Interviewer: The binder covers a patch of helices and an adjoining loop on a transcriptional repressor from Chloroflexota.

The target sequence is MTCTPTHLASQIQEHGFRLTRQRLAILNILYDSGGHLTPTEVFQRLHVLLPGVTEPTVYRNLDFLRQHGFIHATSTPSGRLEYQIVTHSHHHLTCKICGATIEFEDEHLQPLFARLEEMTGYHLSEHHVTFMGFCPQCKSKGE

The starting minibinder is PPPLSAAQREAIYREGLFIILTVPDFKAIRERVRRLFERNGVPFSEALRLIDQLERDEAEEAAAA

Co-folded model of the target and the binder:
């Protein structure tokens, strides 16, 4: 699970950036939310865990995490920013015979997506692809 | 002992994270997370590395402020 708080914390440290309990807690809050949160919502939840935190510090840490690619910001219709964990889309291979499914990370398809953008001029934003085929147990049965 | 399910292991990791986030003293964090992980047959060495580095990073952030 590449987007879990502990995995993201390890990535921060492996890139040589400093990790703090506030940054770790923010990652955990965003992961648990399953969606997008405003800075005020992050602050409210973080304050429960870390009562001494101030709202300006939360904004600074959110900007740090966004600037370095660990979280991503979008605008709401009201113009406010919301934040979420950067997730890599995952993709599926499904067996047509037995239904067995494996997941694989988006990075394995990045050359294909880049090629498709070059060929079509489309920007591919969020994507989830399922390939249908035959698992190792079924591929000999299929032919 | 029976092997942990993925859900059981996730719950143990989440309890460890709660200790890290809420207990103020890093010596206490190490002891409590170690006991939690060892009691459940989960290796502690990677968690120890994270906790040690977190302590160093927080000390450096405080000095830089």
């Amino acid at each position: 699970m590449t987007c879990t708080p502990t995995h993201l914390a390890s990535q921060i440290q492996e890139h040589g950036f400093r990790l703090t309990r506030q940054r770790l807690a923010i990652l955990n809050i965003l992961y648990d939310s399953g969606g997008h949160l405003t800075p005020t919502e992050v602050f409210q939840r973080l304050h429960v865990l870390l009562p001494g935190v101030t709202e300006p510090t939360v904004y600074r840490n959110l900007d740090f995490l966004r600037q370095h690619g660990f979280i991503h910001a979008t605008s709401t219709p009201s113009g406010r920013l919301e934040y979420q964990i950067v997730t890599h889309s995952h993709h599926h291979l499904t067996c047509k015979i037995c239904g067995a499914t494996i997941e694989f990370e988006d990075e394995h398809l990045q050359p294909l997506f880049a090629r498709l953008e070059e060929m079509t001029g489309y920007h591919l934003s969020e994507h989830h692809v399922t390939f249908m085929g035959f698992c190792p147990q079924c591929k000999s049965k299929g032919e | 002992p029976p092997p942990l399910s993925a859900a059981q292991r996730e719950a143990i990791y989440r309890e460890g994270l709660f200790i890290i986030l809420t207990v103020p003293d890093f010596k206490a964090i190490r002891e409590r997370v170690r006991r939690l992980f060892e009691r459940n047959g989960v290796p502690f060495s990677e968690a120890l590395r994270l906790i040690d580095q977190l302590e160093r990073d927080e000390a450096e952030e405080a000095a830089a402020a």

What does that surface offer?

Designer: Target L19, L24 and A25 form a nonpolar patch, bordered by R18, R21 and R23 and by N28 and D32. The binder covers it mainly with helices 1 and 3. Every structure here is predicted, and every binding outcome is inferred from those models, with nothing measured.

Interviewer: The first candidate combines F18Y and D57E. Binder F18, in helix 1, grazes target L49; D57, in helix 3, lies against target R18 and L19, hydrogen-bonding to the latter's backbone. What happens?

Designer: Predicted binding is reduced, so the starting design stays. Y18 rests against L49, but E57 loses the backbone bond. Its extra length may misplace the carboxylate, though neither replacement is isolated.

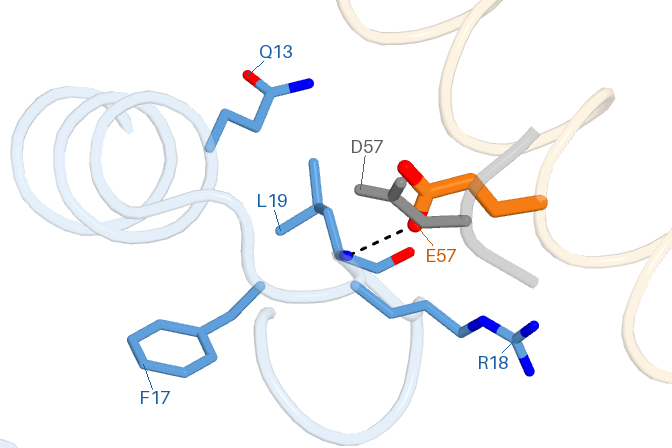
D57E beside target Q13, F17, R18 and L19, with the old side chain gray, the new one orange and target residues blue. Only one of the repeated predictions is pictured each time, with dashes for its possible hydrogen bonds; a bond that most other predictions lack is treated as absent in the text.

Interviewer: What about V23Y, E58Y and E60Y? The binder's loop residue V23 bonds through its backbone to target R21. In helix 3, E58 touches target T20 and holds R21 by a salt bridge and a backbone bond, while E60 pairs with target R18.

Designer: Predicted binding is greatly reduced, and no reliable pose emerges. Removing two acids that face arginines is a plausible cause.

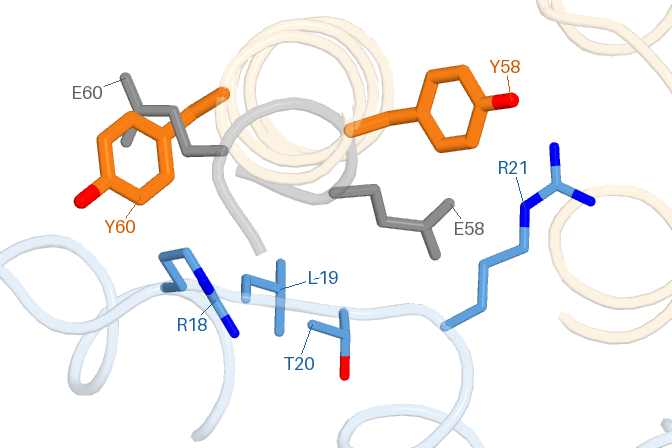
E58Y and E60Y with target R18, L19, T20 and R21.

Interviewer: And I20D, where binder helix 1 just brushes target R21 and L24?

Designer: It is computed to be highly unfavorable, leaving the binder's placement uncertain. A charge beside nonpolar L24 may be costly, and aspartate also suits helices poorly.

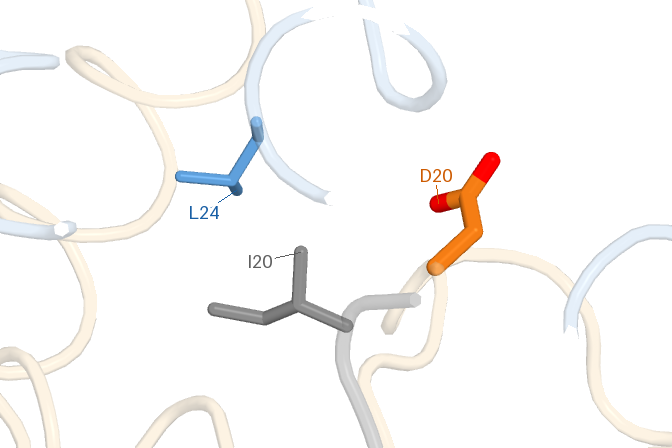
I20D laid onto the earlier design's pose, beside target L24.

Interviewer: Next come L17V, F26L and L54Y, one per binder helix. L17 touches target L24 and N28, F26 meets target R21, and L54 lies against target L19, T20 and R21.

Designer: Together they sharply reduce predicted binding, with no dependable pose. Tyrosine might crowd the target's loop, but either smaller side chain could also be responsible.

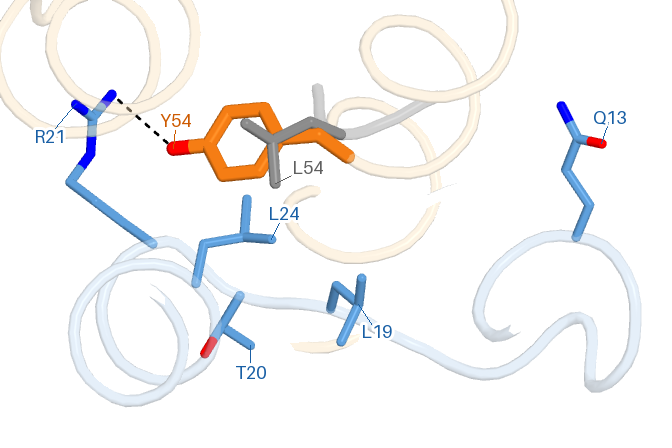
L54Y with target Q13, L19, T20, R21 and L24.

Interviewer: Binder L50, in helix 3, scarcely reaches target A9, Q13 and L19. What does L50F do?

Designer: Predicted binding is improved, making this the best design so far. F50 settles against all three and target L24 too, so the larger ring probably fills space that leucine leaves open.

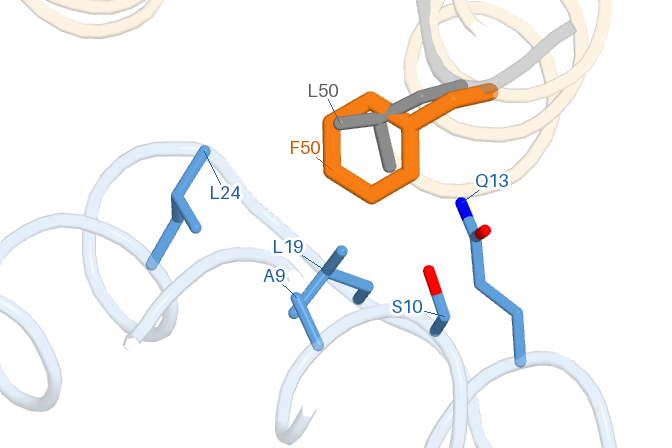
L50F among target A9, S10, Q13, L19 and L24.

Interviewer: With F50 kept, consider L21I, L54V and A64E. In helix 1, L21 touches target R21, L24 and A25. In helix 3, L54 meets target L19, T20 and R21, and A64 skims target R18.

Designer: The combination is computed to be favorable, and all three carry forward. I21 contacts target L24, A25, N28 and L49, V54 meets L24, and E64 forms a salt bridge with R18. Binder E10 gains target T4 and binder R14 gains P5 and Y31, while binder L17 leaves L24 and N28. Both fit and charge may contribute.

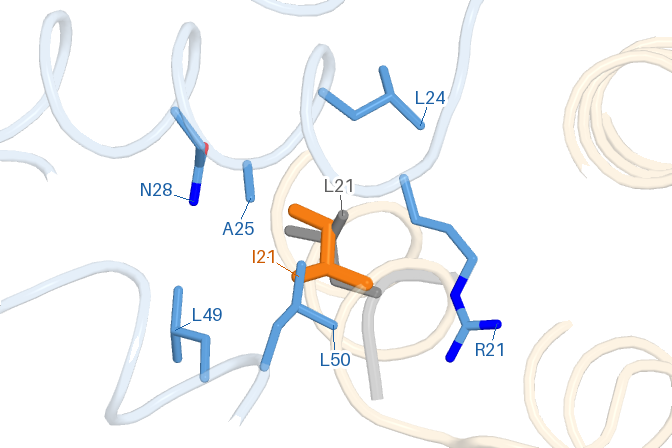
L21I with target R21, L24, A25, N28, L49 and L50.

Interviewer: How about L17R with V23I? Binder L17 now touches target P5, and V23 still has its backbone bond to target R21.

Designer: Predicted binding is far below that of the best design so far. Without a trustworthy pose, contacts cannot explain why.

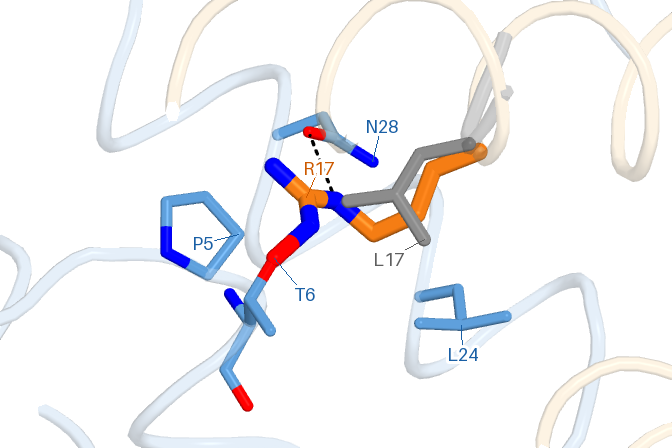
L17R near target P5, T6, L24 and N28.

Interviewer: Binder E58 lies against target T20 and R21, bonding to the R21 backbone. What if E58D shortens it?

Designer: Predicted binding is essentially unchanged, so E58 stays. D58 keeps those contacts and adds a salt bridge to R21, and binder L17 regains target L24. Either acid appears to serve.

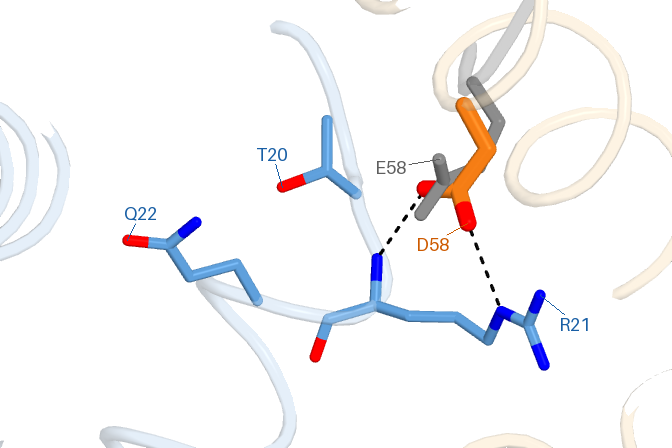
E58D beside target T20, R21 and Q22.

Interviewer: Take D57E with E61I. Binder D57 touches target R18 and bonds to the L19 backbone; E61, a turn along helix 3, pairs with R18 and touches target T20.

Designer: This candidate is computed to be very unfavorable. E57 gains a salt bridge to R18 but loses L19, while I61 touches R18 and T20 without pairing charges. Other contacts shift too. Both candidates containing E57 lose the backbone bond, suggesting that aspartate's length matters.

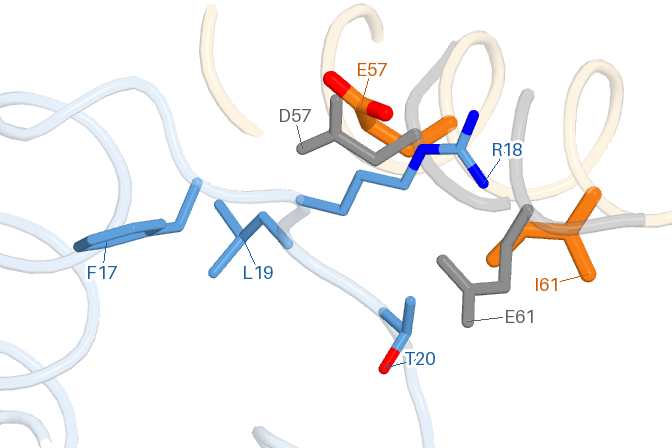
D57E and E61I with target F17, R18, L19 and T20.

Interviewer: And R14W? In helix 1, R14 touches target P5 and Y31, hydrogen-bonds to N28 and forms a salt bridge with D32.

Designer: Predicted binding is strongly reduced. Tryptophan touches all four but makes neither polar interaction, so bulk apparently cannot substitute for them.

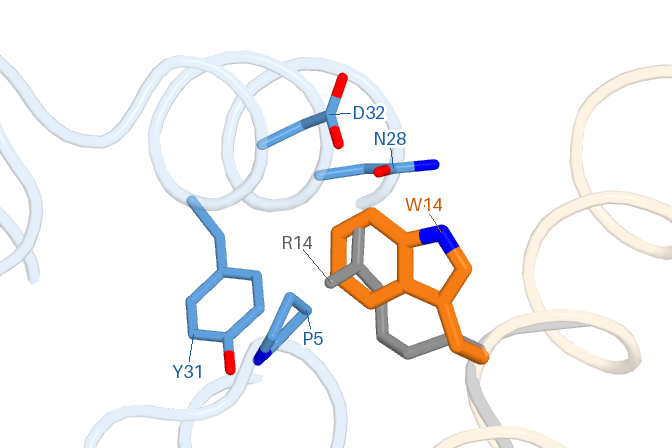
R14W with target P5, N28, Y31 and D32, the old binder laid onto the new pose.

Interviewer: Now L17R, Q53T and E58D. Binder L17 touches target P5, Q53 in helix 3 rests on target Q13, and E58 meets target T20 and R21.

Designer: The set is computed to be highly unfavorable. Binder R17 touches target L24 and bonds to N28, and D58 pairs with R21. However, T53 has no lasting contact, binder R14 loses P5 and its N28 bond, and binder E60 stops resting against target R18. Those losses may outweigh the gains.

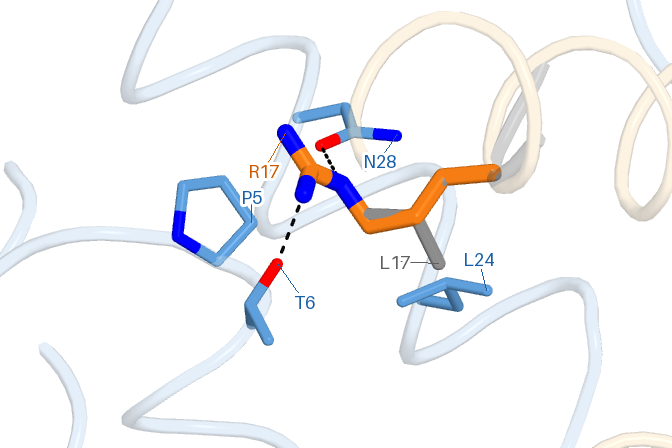
L17R with target P5, T6, L24 and N28.

Interviewer: What about V23I alone, at the loop position whose backbone bonds to target R21?

Designer: It leaves predicted binding about the same, and V23 stays. The bond persists, as expected of a backbone contact, while binder E10 gains a bond to target T6 and binder L17 touches L24. This implicates arginine in the earlier L17R and V23I result.

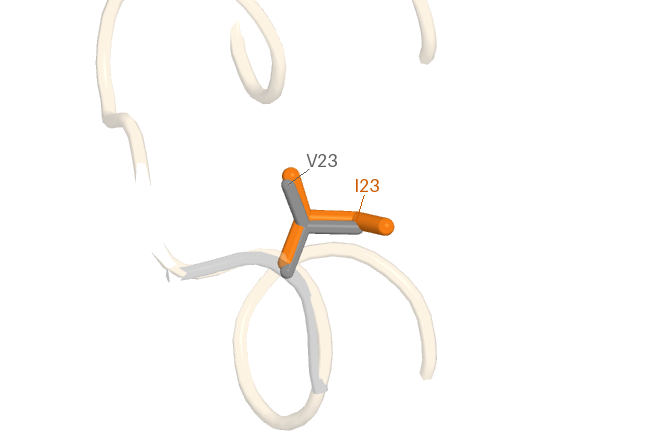
V23I, with no target residue close enough to be drawn.

Interviewer: Suppose L17R comes with E58D, again starting from L17 against target P5 and E58 against target T20 and R21.

Designer: Predicted binding is improved, and both join the best design so far. Binder R17 touches P5 and hydrogen-bonds to target T6 and N28; D58 adds the R21 salt bridge. Binder I20 gains target L24, while R14 gives up P5, Y31 and its N28 bond. Since E58D alone is neutral, arginine seems to help, but only in some backgrounds. Q53T is the sole difference from the earlier triple, which argues for keeping glutamine.

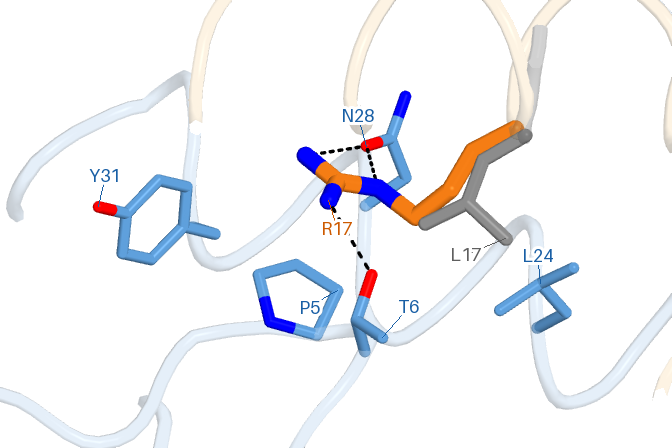
L17R among target P5, T6, L24, N28 and Y31.

Interviewer: From there, what of I21Y and T22V, at the end of helix 1? I21 touches target L24, A25, N28 and L49, and T22 also meets L49.

Designer: They greatly reduce predicted binding, and the binder cannot be placed with confidence. Tyrosine may be too large for that niche, although T22V could contribute.

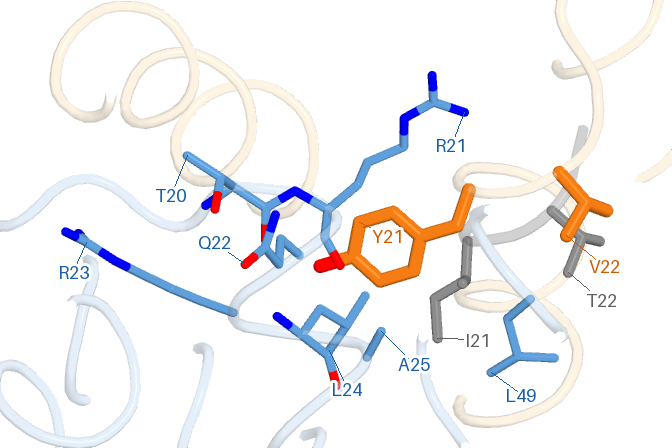
I21Y and T22V laid onto the earlier design's pose, with target T20, R21, Q22, R23, L24, A25 and L49.

Interviewer: Binder E61 pairs with target R18 and touches T20. How does E61A fare?

Designer: It is computed to be very unfavorable, with no reliable pose. This glutamate seems important even with neighboring acids available to R18.

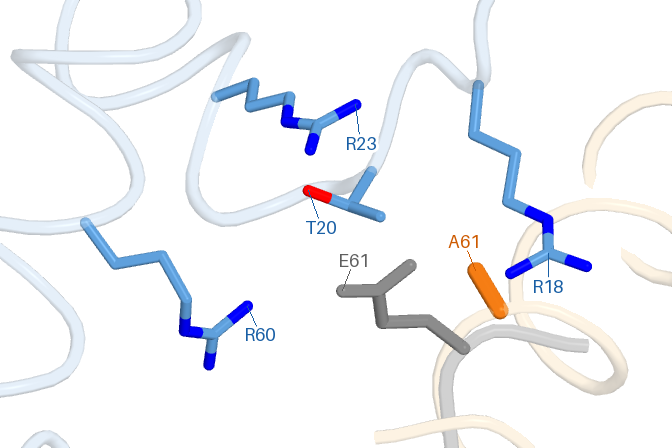
E61A laid onto the earlier design's pose, with target R18, T20, R23 and R60.

Interviewer: And Q53T plus E61A, where Q53 touches target Q13 and E61 meets target R18 and T20?

Designer: Again predicted binding is greatly reduced and the pose uncertain. E61A does that alone, so little can be inferred about threonine here.

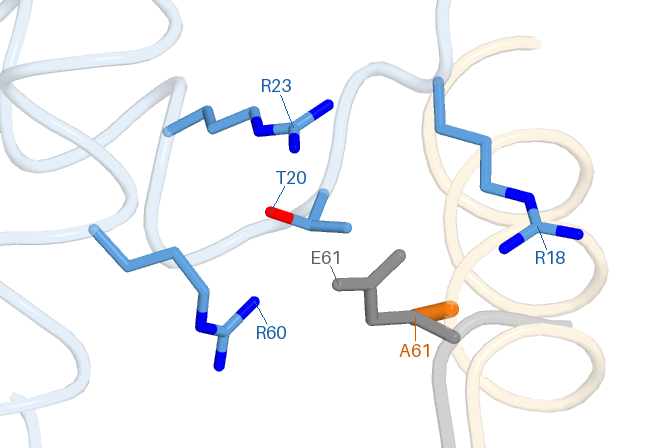
E61A near target R18, T20, R23 and R60, overlaid on the earlier design's pose.

Interviewer: Consider Y13M, P24V and F50N. Binder Y13, in helix 1, grazes target T6, loop residue P24 brushes target R21, and F50 covers target A9, Q13, L19 and L24.

Designer: Predicted binding is sharply reduced, without a convincing pose. A small polar residue probably covers that patch poorly, though losing proline could also loosen the binder's loop.

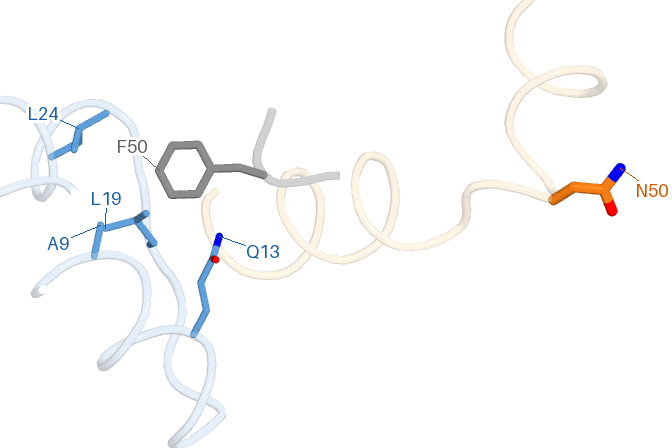
F50N laid onto the earlier design's pose, with target A9, Q13, L19 and L24.

Interviewer: Which design is best overall?

Designer: The one carrying L17R, L21I, L50F, L54V, E58D and A64E. Its predicted binding is greatly improved over the start, and its interface is modelled with confidence.

Its sequence is PPPLSAAQREAIYREGRFIIITVPDFKAIRERVRRLFERNGVPFSEALRFIDQVERDDAEEAAEA

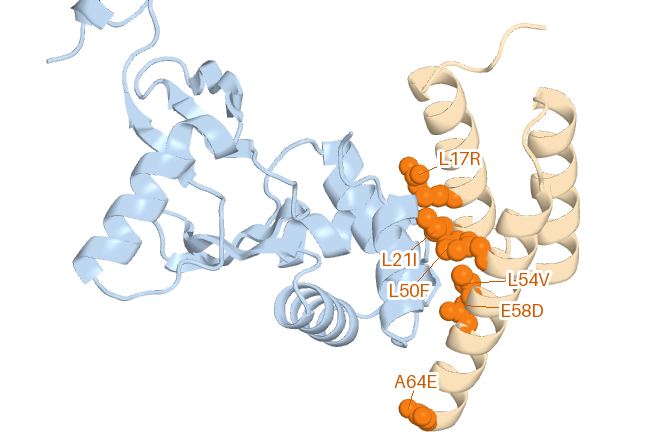
The final complex, with the target pale blue, the binder pale orange and side chains that differ from the start as orange spheres.

Interviewer: What does this target want from a binder?

Designer: The predictions favor a nonpolar center with polar edges. Binder F50 and isoleucines 20 and 21 cover the patch around target L24, with V54 against L19. Acids at binder 57, 58, 60, 61 and 64 face target R18 through R21, with aspartate apparently preferred at 57. Binder R14 pairs with target D32, Q53 meets target Q13, and R17, alongside D58, reaches target T6 and N28. Valine or isoleucine at binder 23 preserves the backbone bond to R21.

The predictions disfavor aspartate at binder 20, tryptophan at 14, threonine at 53 and alanine at 61. Tyrosine at 21, 54, 58 or 60 and asparagine at 50 also look risky, though that evidence comes only from combined replacements.